# A nanobody against nitrogen regulatory protein P-II 1, swap by swap

The target was nitrogen regulatory protein P-II 1: MKKVEAIIKPFKLEDVKEALSEVGVEGMTVVEVKGFGRQKGHTEIYRGSEYTVDFLPKVKIEVVVEDSRSETVVDAIVKAANTGKIGDGKVFVSDVLEAVRIRTGERGSDAVSGS

The starting nanobody was: QVQLVESGGGLVQAGDSLRLACAASGITSSLRRMGWFRQAPGKEREYIARIGTRFGFTYYADSVKGRYTISRDNAKNTAYLQMNSLKPEDTANYYCAASTVGRYSTDAESYQYWGQGTQVTVSS

Backbone model:
């Protein structure tokens, strides 16, 4: 199993949800986060020095899928989240050693299928 | 309401190619996916392929993967099924289907709108 985590611009959330729907993703978790990177925050002046102001709002989407589906999910997220500008975000893929459905105790791929 | 009209069926020889079209009309902005099913005489309706209407992601049944290609012309609200290397076992009535729900399913019950079907007959 693979966990696909995407950090994206907040206004792209609906586009990414639609693309994931098109590739048959049944469930996802969304987390509101703040990010700092090449898309720096607003520039402000404080005590005569110029500073980059704060982290920017981002959204993290988490999806767990079978290994065979991970590439398709990554492609869907990238296509939908891309504006071509700095700050489009990143997608991370990691191994999931175990999944357990809390309601039923189902394990492995059975815990993530049909939920 | 959405209306679906298939075209392009016919009689062909084994090894030939054929292109089916499915024109959607009515309130088509609500459609999230379009797909193709087929039904041979005496058999269950079989899922073939589908395409998402916004991002164009596709999914194929294993039985046709590599031989069939689904595509869509967004301006015409038309889905196409290019069928290559046709075999006699591809003989069936081919149905276009569409859904306002984006959730993935290969089940016929997940599609709300259906065309009348177009017959494809592949002779040896």
């Amino acid at each position: 199993m693979k966990k696909v985590e995407a950090i994206i611009k907040p206004f792209k959330l609906e586009d990414v949800k639609e693309a994931l729907s098109e590739v048959g993703v049944e469930g996802m978790t969304v987390v509101e986060v703040k990010g700092f990177g090449r898309q720096k925050g607003h520039t402000e002046i404080y005590r005569g020095s110029e500073y980059t102001v704060d982290f920017l709002p981002k959204v993290k989407i988490e999806v767990v899928v079978e290994d065979s589906r991970s590439e398709t999910v990554v492609d869907a997220i990238v296509k939908a989240a891309n504006t071509g500008k700095i700050g489009d975000g990143k997608v991370f893929v990691s191994d999931v050693l175990e999944a357990v459905r809390i309601r039923t105790g189902e394990r492995g791929s059975d815990a993530v299928s049909g939920s | 309401q959405v209306q679906l009209v298939e075209s392009g069926g016919g009689l062909v020889q084994a090894g030939d190619s054929l292109r089916l079209a499915c024109a959607a009309s009515g309130i088509t902005s609500s459609l999230r996916r379009m797909g193709w099913f087929r039904q041979a005489p005496g058999k269950e309706r079989e899922y073939i392929a589908r395409i998402g209407t916004r991002f164009g992601f596709t999914y194929y049944a294993d039985s046709v993967k590599g031989r069939y290609t689904i595509s869509r012309d967004n301006a015409k609200n038309t889905a196409y099924l290019q069928m290559n290397s046709l075999k006699p076992e591809d003989t069936a009535n081919y149905y276009c289907a569409a859904s306002t729900v984006g959730r993935y399913s290969t089940d016929a019950e997940s599609y709300q709108y259906w065309g009348q079907g177009t017959q494809v007959t592949v002779s040896s």

The site centered on a helical stretch of the target bearing D15, E18, A19, S21, E22 and V23, followed by a loop with G24 and E26. A second helical stretch supplied R69, D75, A76, K79 and A80. The surface thus mixed acidic side chains with small nonpolar ones and a little positive charge. The nanobody met it with all three binding loops, CDR1, CDR2 and CDR3. Residues are numbered sequentially along each chain, not by an antibody scheme.

All structures and binding effects here were computed, not measured, so read them as predictions. Each trial made one or more swaps in the reference, the best nanobody up to that point, and was compared with it.

## Around the acidic helix

Trial 1 made the swap D107N in CDR3, and predicted binding was essentially unchanged. Neither aspartate nor asparagine kept in touch with the target, so removing a negative charge here seemed to matter little. The starting design remained the reference.

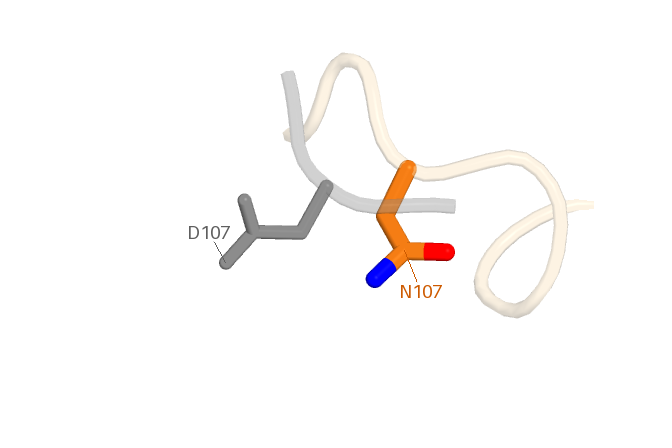
D107N is shown with the old side chain gray and the new one orange; target residues, blue in the close-ups, are too distant to appear here. Dashes in these pictures mark polar contacts in a single prediction; the discussion ignores those that don't recur across predictions.

Trial 2 combined R50G and G56R in CDR2 with G102F in CDR3, and ranked far lower. In the reference, R50 hydrogen-bonded to the backbone of target E22, while the backbones of G56 and G102 bonded to target E22 and S21, respectively. The variant could not be placed reliably and was dropped. Bulky replacements for the glycines may have crowded the helix, but the loss of R50 could also have been responsible.

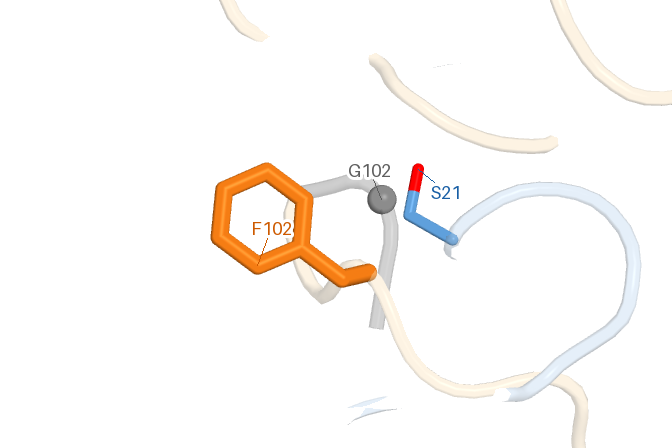
G102F is shown beside target S21.

Trial 3 introduced F55Y in CDR2, and predicted affinity decreased. F55 lay against target D15, E18, A19, E22 and A80, with its backbone hydrogen-bonded to E22 and K79. Tyrosine kept all of this and added hydrogen bonds to D15, including its backbone, but the binder's F57 lost its packing against target E22. The new bonds perhaps failed to repay the cost of accommodating a polar hydroxyl. F55 stayed.

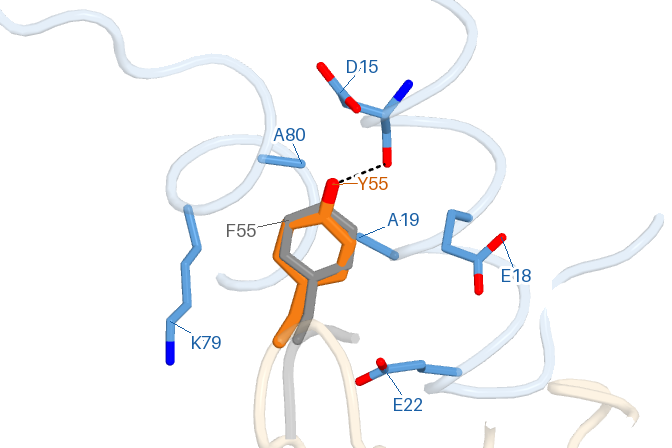
F55Y is shown among target D15, E18, A19, E22, K79 and A80.

Trial 4, Y104K in CDR3, ranked about level with the reference. Tyrosine had rested on target G24, and lysine reached both V23 and G24. The ring therefore appeared dispensable, possibly because the hydrocarbon part of lysine could cover the same surface. The swap was not adopted.

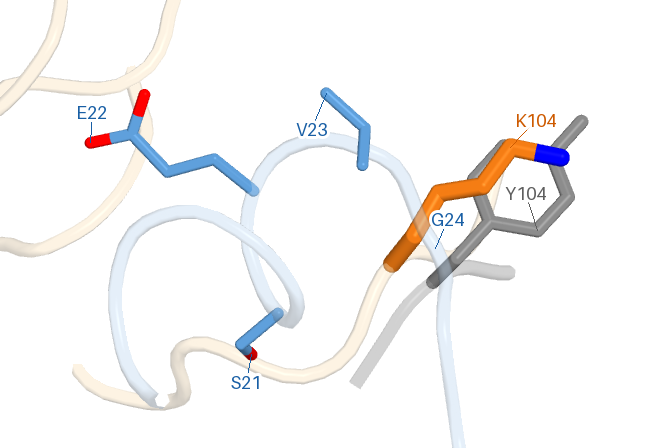
Y104K is shown with target S21, E22, V23 and G24.

In trial 5, the CDR1 swap R32A was predicted to weaken binding. R32 had leaned against target E18 and formed a salt bridge with it, whereas alanine only grazed target E22. The binder's R54 picked up a salt bridge to E18, and its F57 lost contact with target D75. That substitute bridge apparently did not make up for losing a long, positive side chain, and R32 was retained.

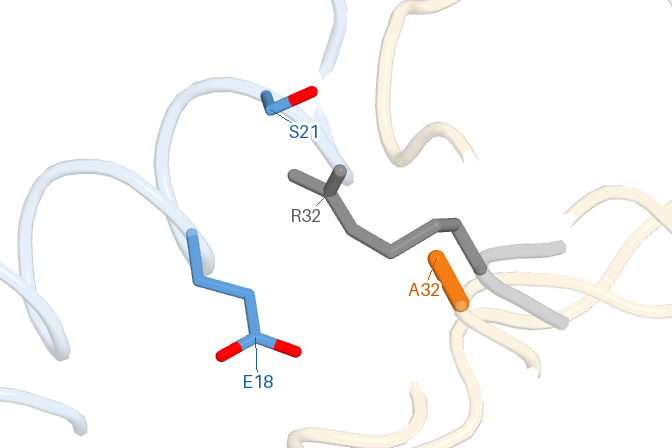
R32A is shown near target E18 and S21.

## The CDR2 patch and its flanks

Trial 6 brought together F55E and F57N in CDR2 and Y104T in CDR3, and predicted binding was sharply reduced. Like F55, the binder's F57 had spanned both helical stretches, covering target E22, V23, D75, A76 and K79. No dependable bound arrangement emerged, and the swaps were discarded. Removing aromatic surface while placing a glutamate among acidic residues was a plausible cause, although no swap was tested separately.

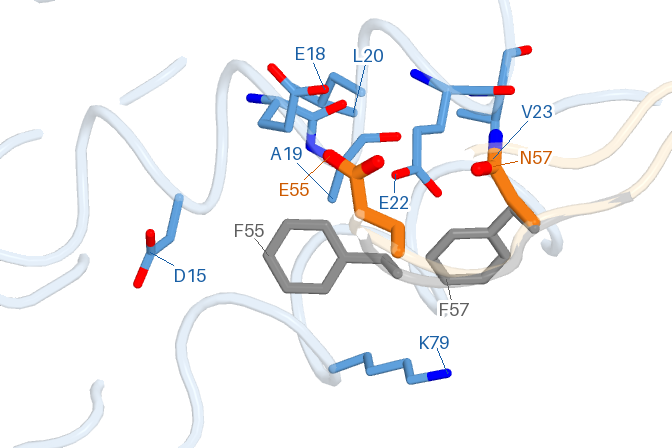
F55E and F57N, with the variant laid onto the reference pose, are shown with target D15, E18, A19, L20, E22, V23 and K79.

With G56L in CDR2, trial 7, the modelled interaction got weaker. Leucine preserved the backbone hydrogen bond to target E22, and the binder's R54 gained a salt bridge to target E18, so the contacts did not explain the decline. Glycine can adopt backbone angles that strain other residues, which may have mattered between F55 and F57. G56 was kept.

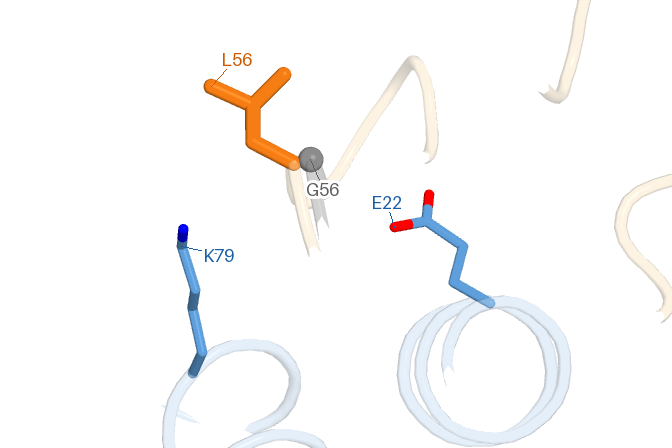
G56L is shown beside target E22 and K79.

Trial 8 made one swap in each loop, R32N, R50I and R103K, and predicted affinity decreased steeply. The arginines had supplied, in order, a salt bridge to target E18, a hydrogen bond to the backbone of E22 and a salt bridge to E26. The variant's position was too uncertain to read new contacts. Losing positive charge against an acidic surface probably contributed, and all three arginines stayed.

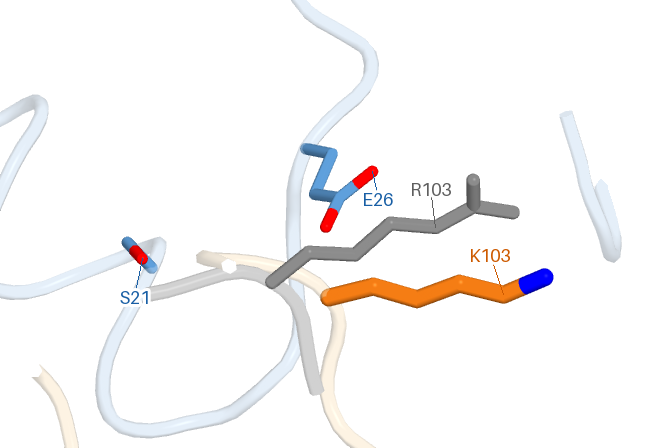
R103K is shown with target S21 and E26.

Trial 9 tested F55V alone, and it ranked far lower. The broad contact of the phenylalanine, from target D15 across to A80, gave way to a model with no trustworthy placement. Valine is nonpolar but short and branched near the backbone. Together with the tyrosine result, this suggested that the position needed the reach of a ring, preferably without a polar tip. The starting design was still the reference.

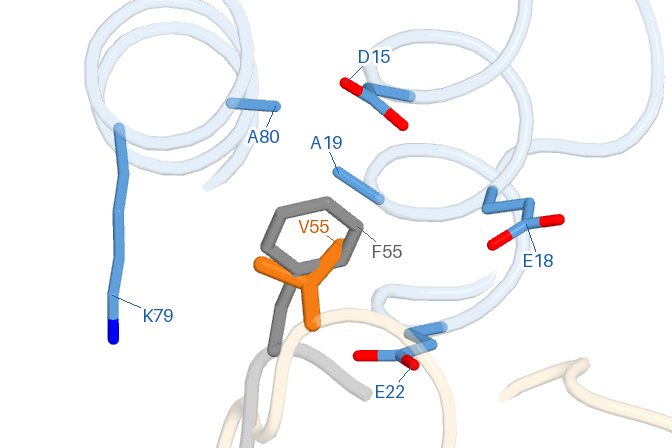
F55V is shown among target D15, E18, A19, E22, K79 and A80.

## The target loop and the neighboring helices

Trial 10 combined L31I in CDR1, T53I in CDR2 and Y104R in CDR3, and predicted binding was improved. Position 31 had no persistent target contact in either form, and position 53 only brushed target E22 before and after. R104 kept the contact with target G24 and extended it to E26, although it came near the like charge of target R69. The binder's R33 also gained a hydrogen bond to target S21.

Arginine may have suited the acidic loop, or the isoleucines may have steadied the binder's own loops, but the credit could not be divided. All three swaps entered the new reference.

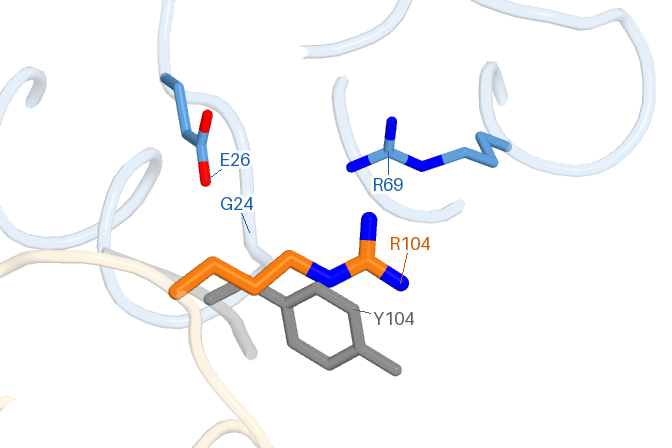
Y104R is shown with target G24, E26 and R69.

Trial 11 placed F57M in CDR2, and the modelled interaction got much weaker. Methionine retained the backbone hydrogen bond to target E22 and still touched E22, V23 and A76, but the contacts with D75 and K79 disappeared. A narrow, flexible chain seemed unable to cover the second helical stretch as the flat ring had. F57 stayed.

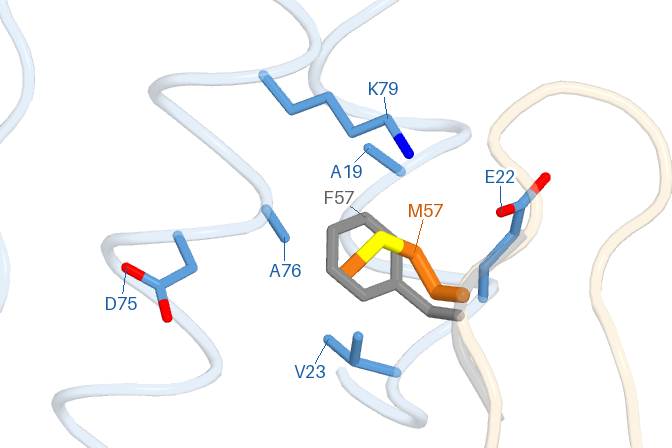
F57M is shown among target A19, E22, V23, D75, A76 and K79.

Trial 12, G102S in CDR3, left predicted binding about the same. The glycine's backbone hydrogen bond to target S21 was replaced by a serine hydrogen bond to target E18. The binder's R104 gained a backbone-to-backbone bond with S21 and contact with target V23, while its R33 lost the bond to S21. These gains and losses may have cancelled, and the swap was not carried forward.

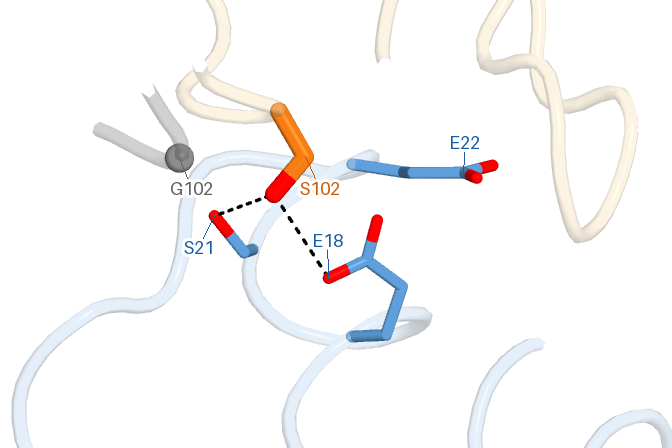
G102S is shown beside target E18, S21 and E22.

Trial 13 tried G102A at the same position, and predicted affinity increased. Alanine gave up the glycine's bond to target S21 and made only glancing contact with E18, S21 and E22. The binder's R104 and R33 changed just as they had with serine, so those shifts alone could not explain the gain. This time, its R103 also settled against target E26. A methyl group may have restrained the loop without the cost of stripping water from a hydroxyl. A102 joined the reference.

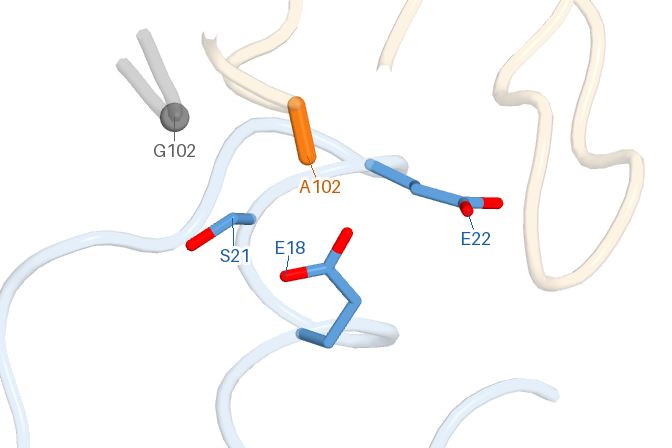
G102A is shown beside target E18, S21 and E22.

## The helical face and the binder's rim

Trial 14 made three CDR2 swaps, G52T, R54K and F55N, which were predicted to weaken binding greatly. G52 had only skimmed target E22, but R54 had formed a salt bridge with D15, lain along E18 and bonded to E22 through its backbone. The variant found no convincing position and was set aside. Losing the F55 ring was a likely contributor, given trial 9, though the other swaps could have added to the damage.

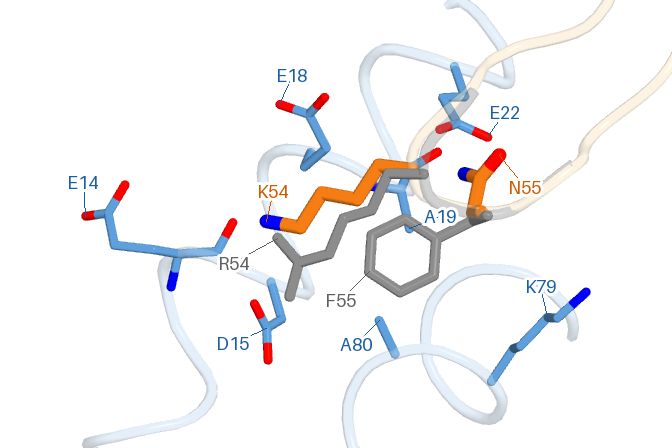
F55N and R54K, with the variant laid onto the reference pose, are shown with target E14, D15, E18, A19, E22, K79 and A80.

Trial 15 introduced R33A in CDR1, and the design ranked higher. R33 no longer held any lasting target contact, and alanine made none. Elsewhere, the binder's R54 gained a salt bridge to target E18, and its R104 a hydrogen bond to the backbone of target V23. The benefit was presumably indirect, with the smaller side chain perhaps letting nearby loops settle. A33 was carried forward.

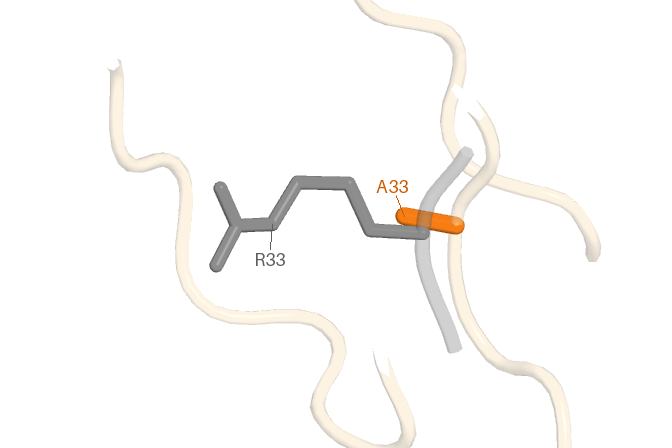
R33A is shown with no target residue near enough to draw.

In trial 16, F55I in CDR2 accompanied A102N and R104K in CDR3, and predicted binding was greatly reduced. In the reference, F55 still spanned the helices, A102 rested against target E18, and R104 lay over target V23 and G24. No reliable complex was obtained, and the swaps were rejected. Isoleucine is branched like valine and may have shared its difficulty at position 55, but this trial did not isolate it.

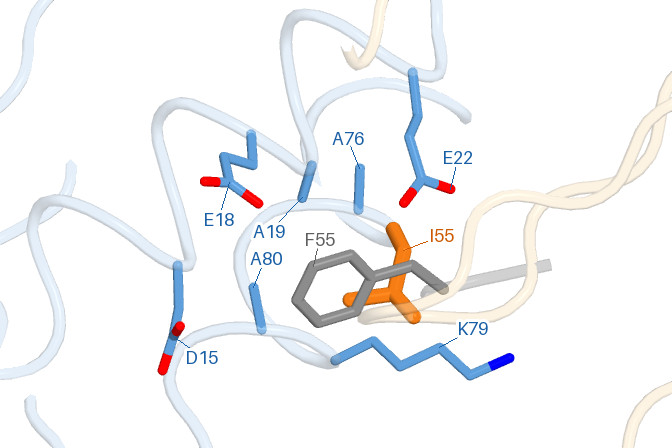
F55I is shown among target D15, E18, A19, E22, A76, K79 and A80.

Trial 17 grouped R54N and F57R in CDR2 with A102S in CDR3, and ranked far below the reference. It removed the arginine that bridged to target D15 and E18, put a charge where a ring had covered target V23 and A76, and gave up the favored alanine. Any of these could have hurt, and the variant's placement was too doubtful to tell them apart. None was kept.

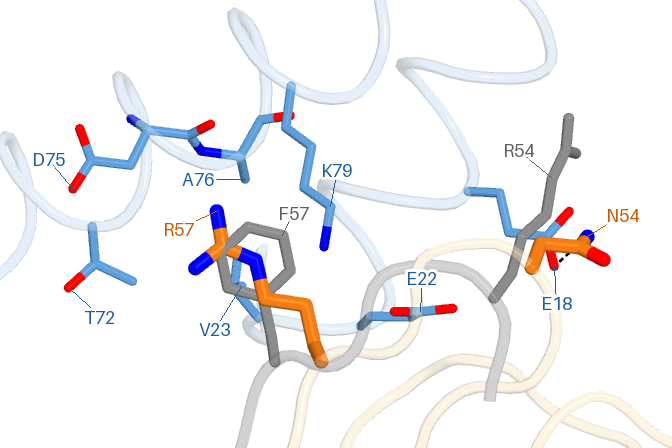
F57R and R54N are shown with target E18, E22, V23, T72, D75, A76 and K79.

Trial 18 tested R104K by itself, and predicted affinity was about unchanged. Lysine kept the backbone-to-backbone bond with target S21, the contact with V23 and G24, and the proximity to R69. The hydrogen bond to the V23 backbone vanished, as did the salt bridge between the binder's R54 and target E18, so neither seemed essential. R104 stayed, but the result suggested that this swap alone had not caused the fall in trial 16.

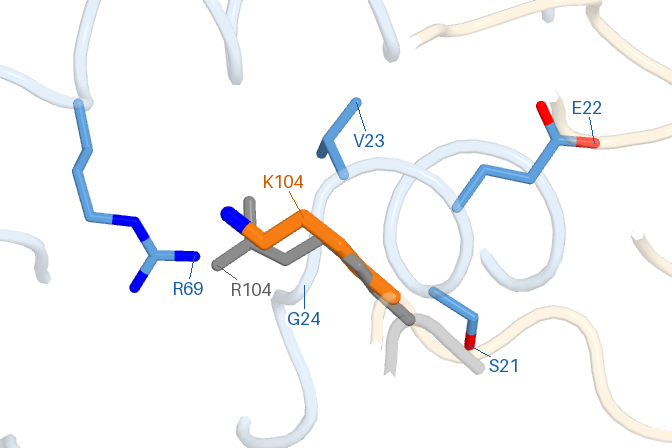
R104K is shown with target S21, E22, V23, G24 and R69.

Trial 19 made the swap T58S in CDR2, and the modelled interaction held roughly steady. Although next to the binder's F57, neither threonine nor serine consistently engaged the target, so the lost methyl group probably had little to do with the interface. The reference stood.

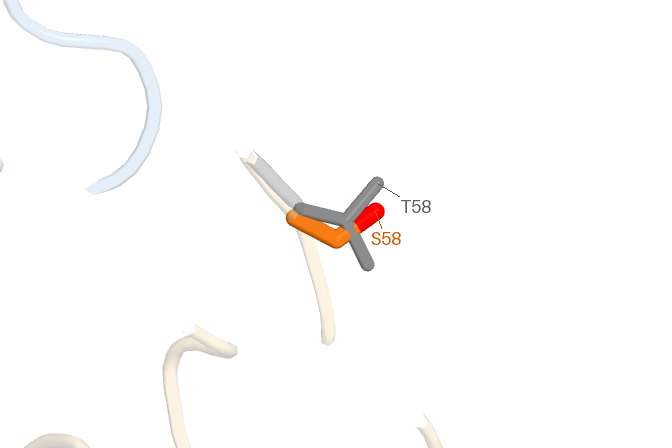
T58S is shown with no target residue near enough to draw.

## The whole interface

The best design overall carried L31I, R33A, T53I, G102A and Y104R. It ranked far higher than the starting nanobody, and its interface was predicted with confidence.

Its sequence was: QVQLVESGGGLVQAGDSLRLACAASGITSSIRAMGWFRQAPGKEREYIARIGIRFGFTYYADSVKGRYTISRDNAKNTAYLQMNSLKPEDTANYYCAASTVARRSTDAESYQYWGQGTQVTVSS

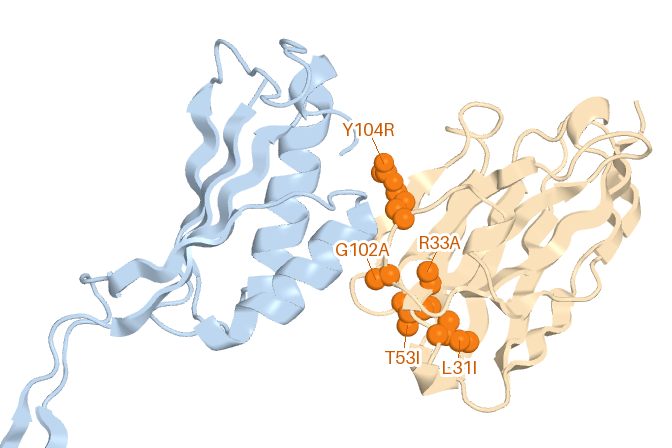
The whole final complex is shown with the target pale blue, the binder pale orange and the side chains that differ from the start as orange spheres.

Above all, the predictions favored a binder with F55, G56 and F57 in CDR2: plain aromatic rings spread across the target's helices, a glycine between them, and a backbone hydrogen-bonded to target E22. Beside this patch, they favored arginine at binder position 32, facing target E18. The binder's R54, by target D15 and E18, and R103, by target E26, fitted the same pattern of complementary charge, although they were changed only in combinations.

In CDR3, alanine was preferred to glycine or serine at position 102. Position 104 was more permissive, since lysine ranked about level with tyrosine in one background and with arginine in another. In CDR1, alanine was preferred at position 33 to an arginine that lacked a target partner, so positive charge was not useful everywhere. Conservative swaps at positions 58 and 107 made little difference.

The predictions argued against shrinking F55 or giving it a hydroxyl, trading the F57 ring for a flexible chain, adding bulk at G56, and trimming R32. They favored preserving that core and adjusting the residues around it, because an added hydrogen bond or salt bridge did not by itself improve predicted binding.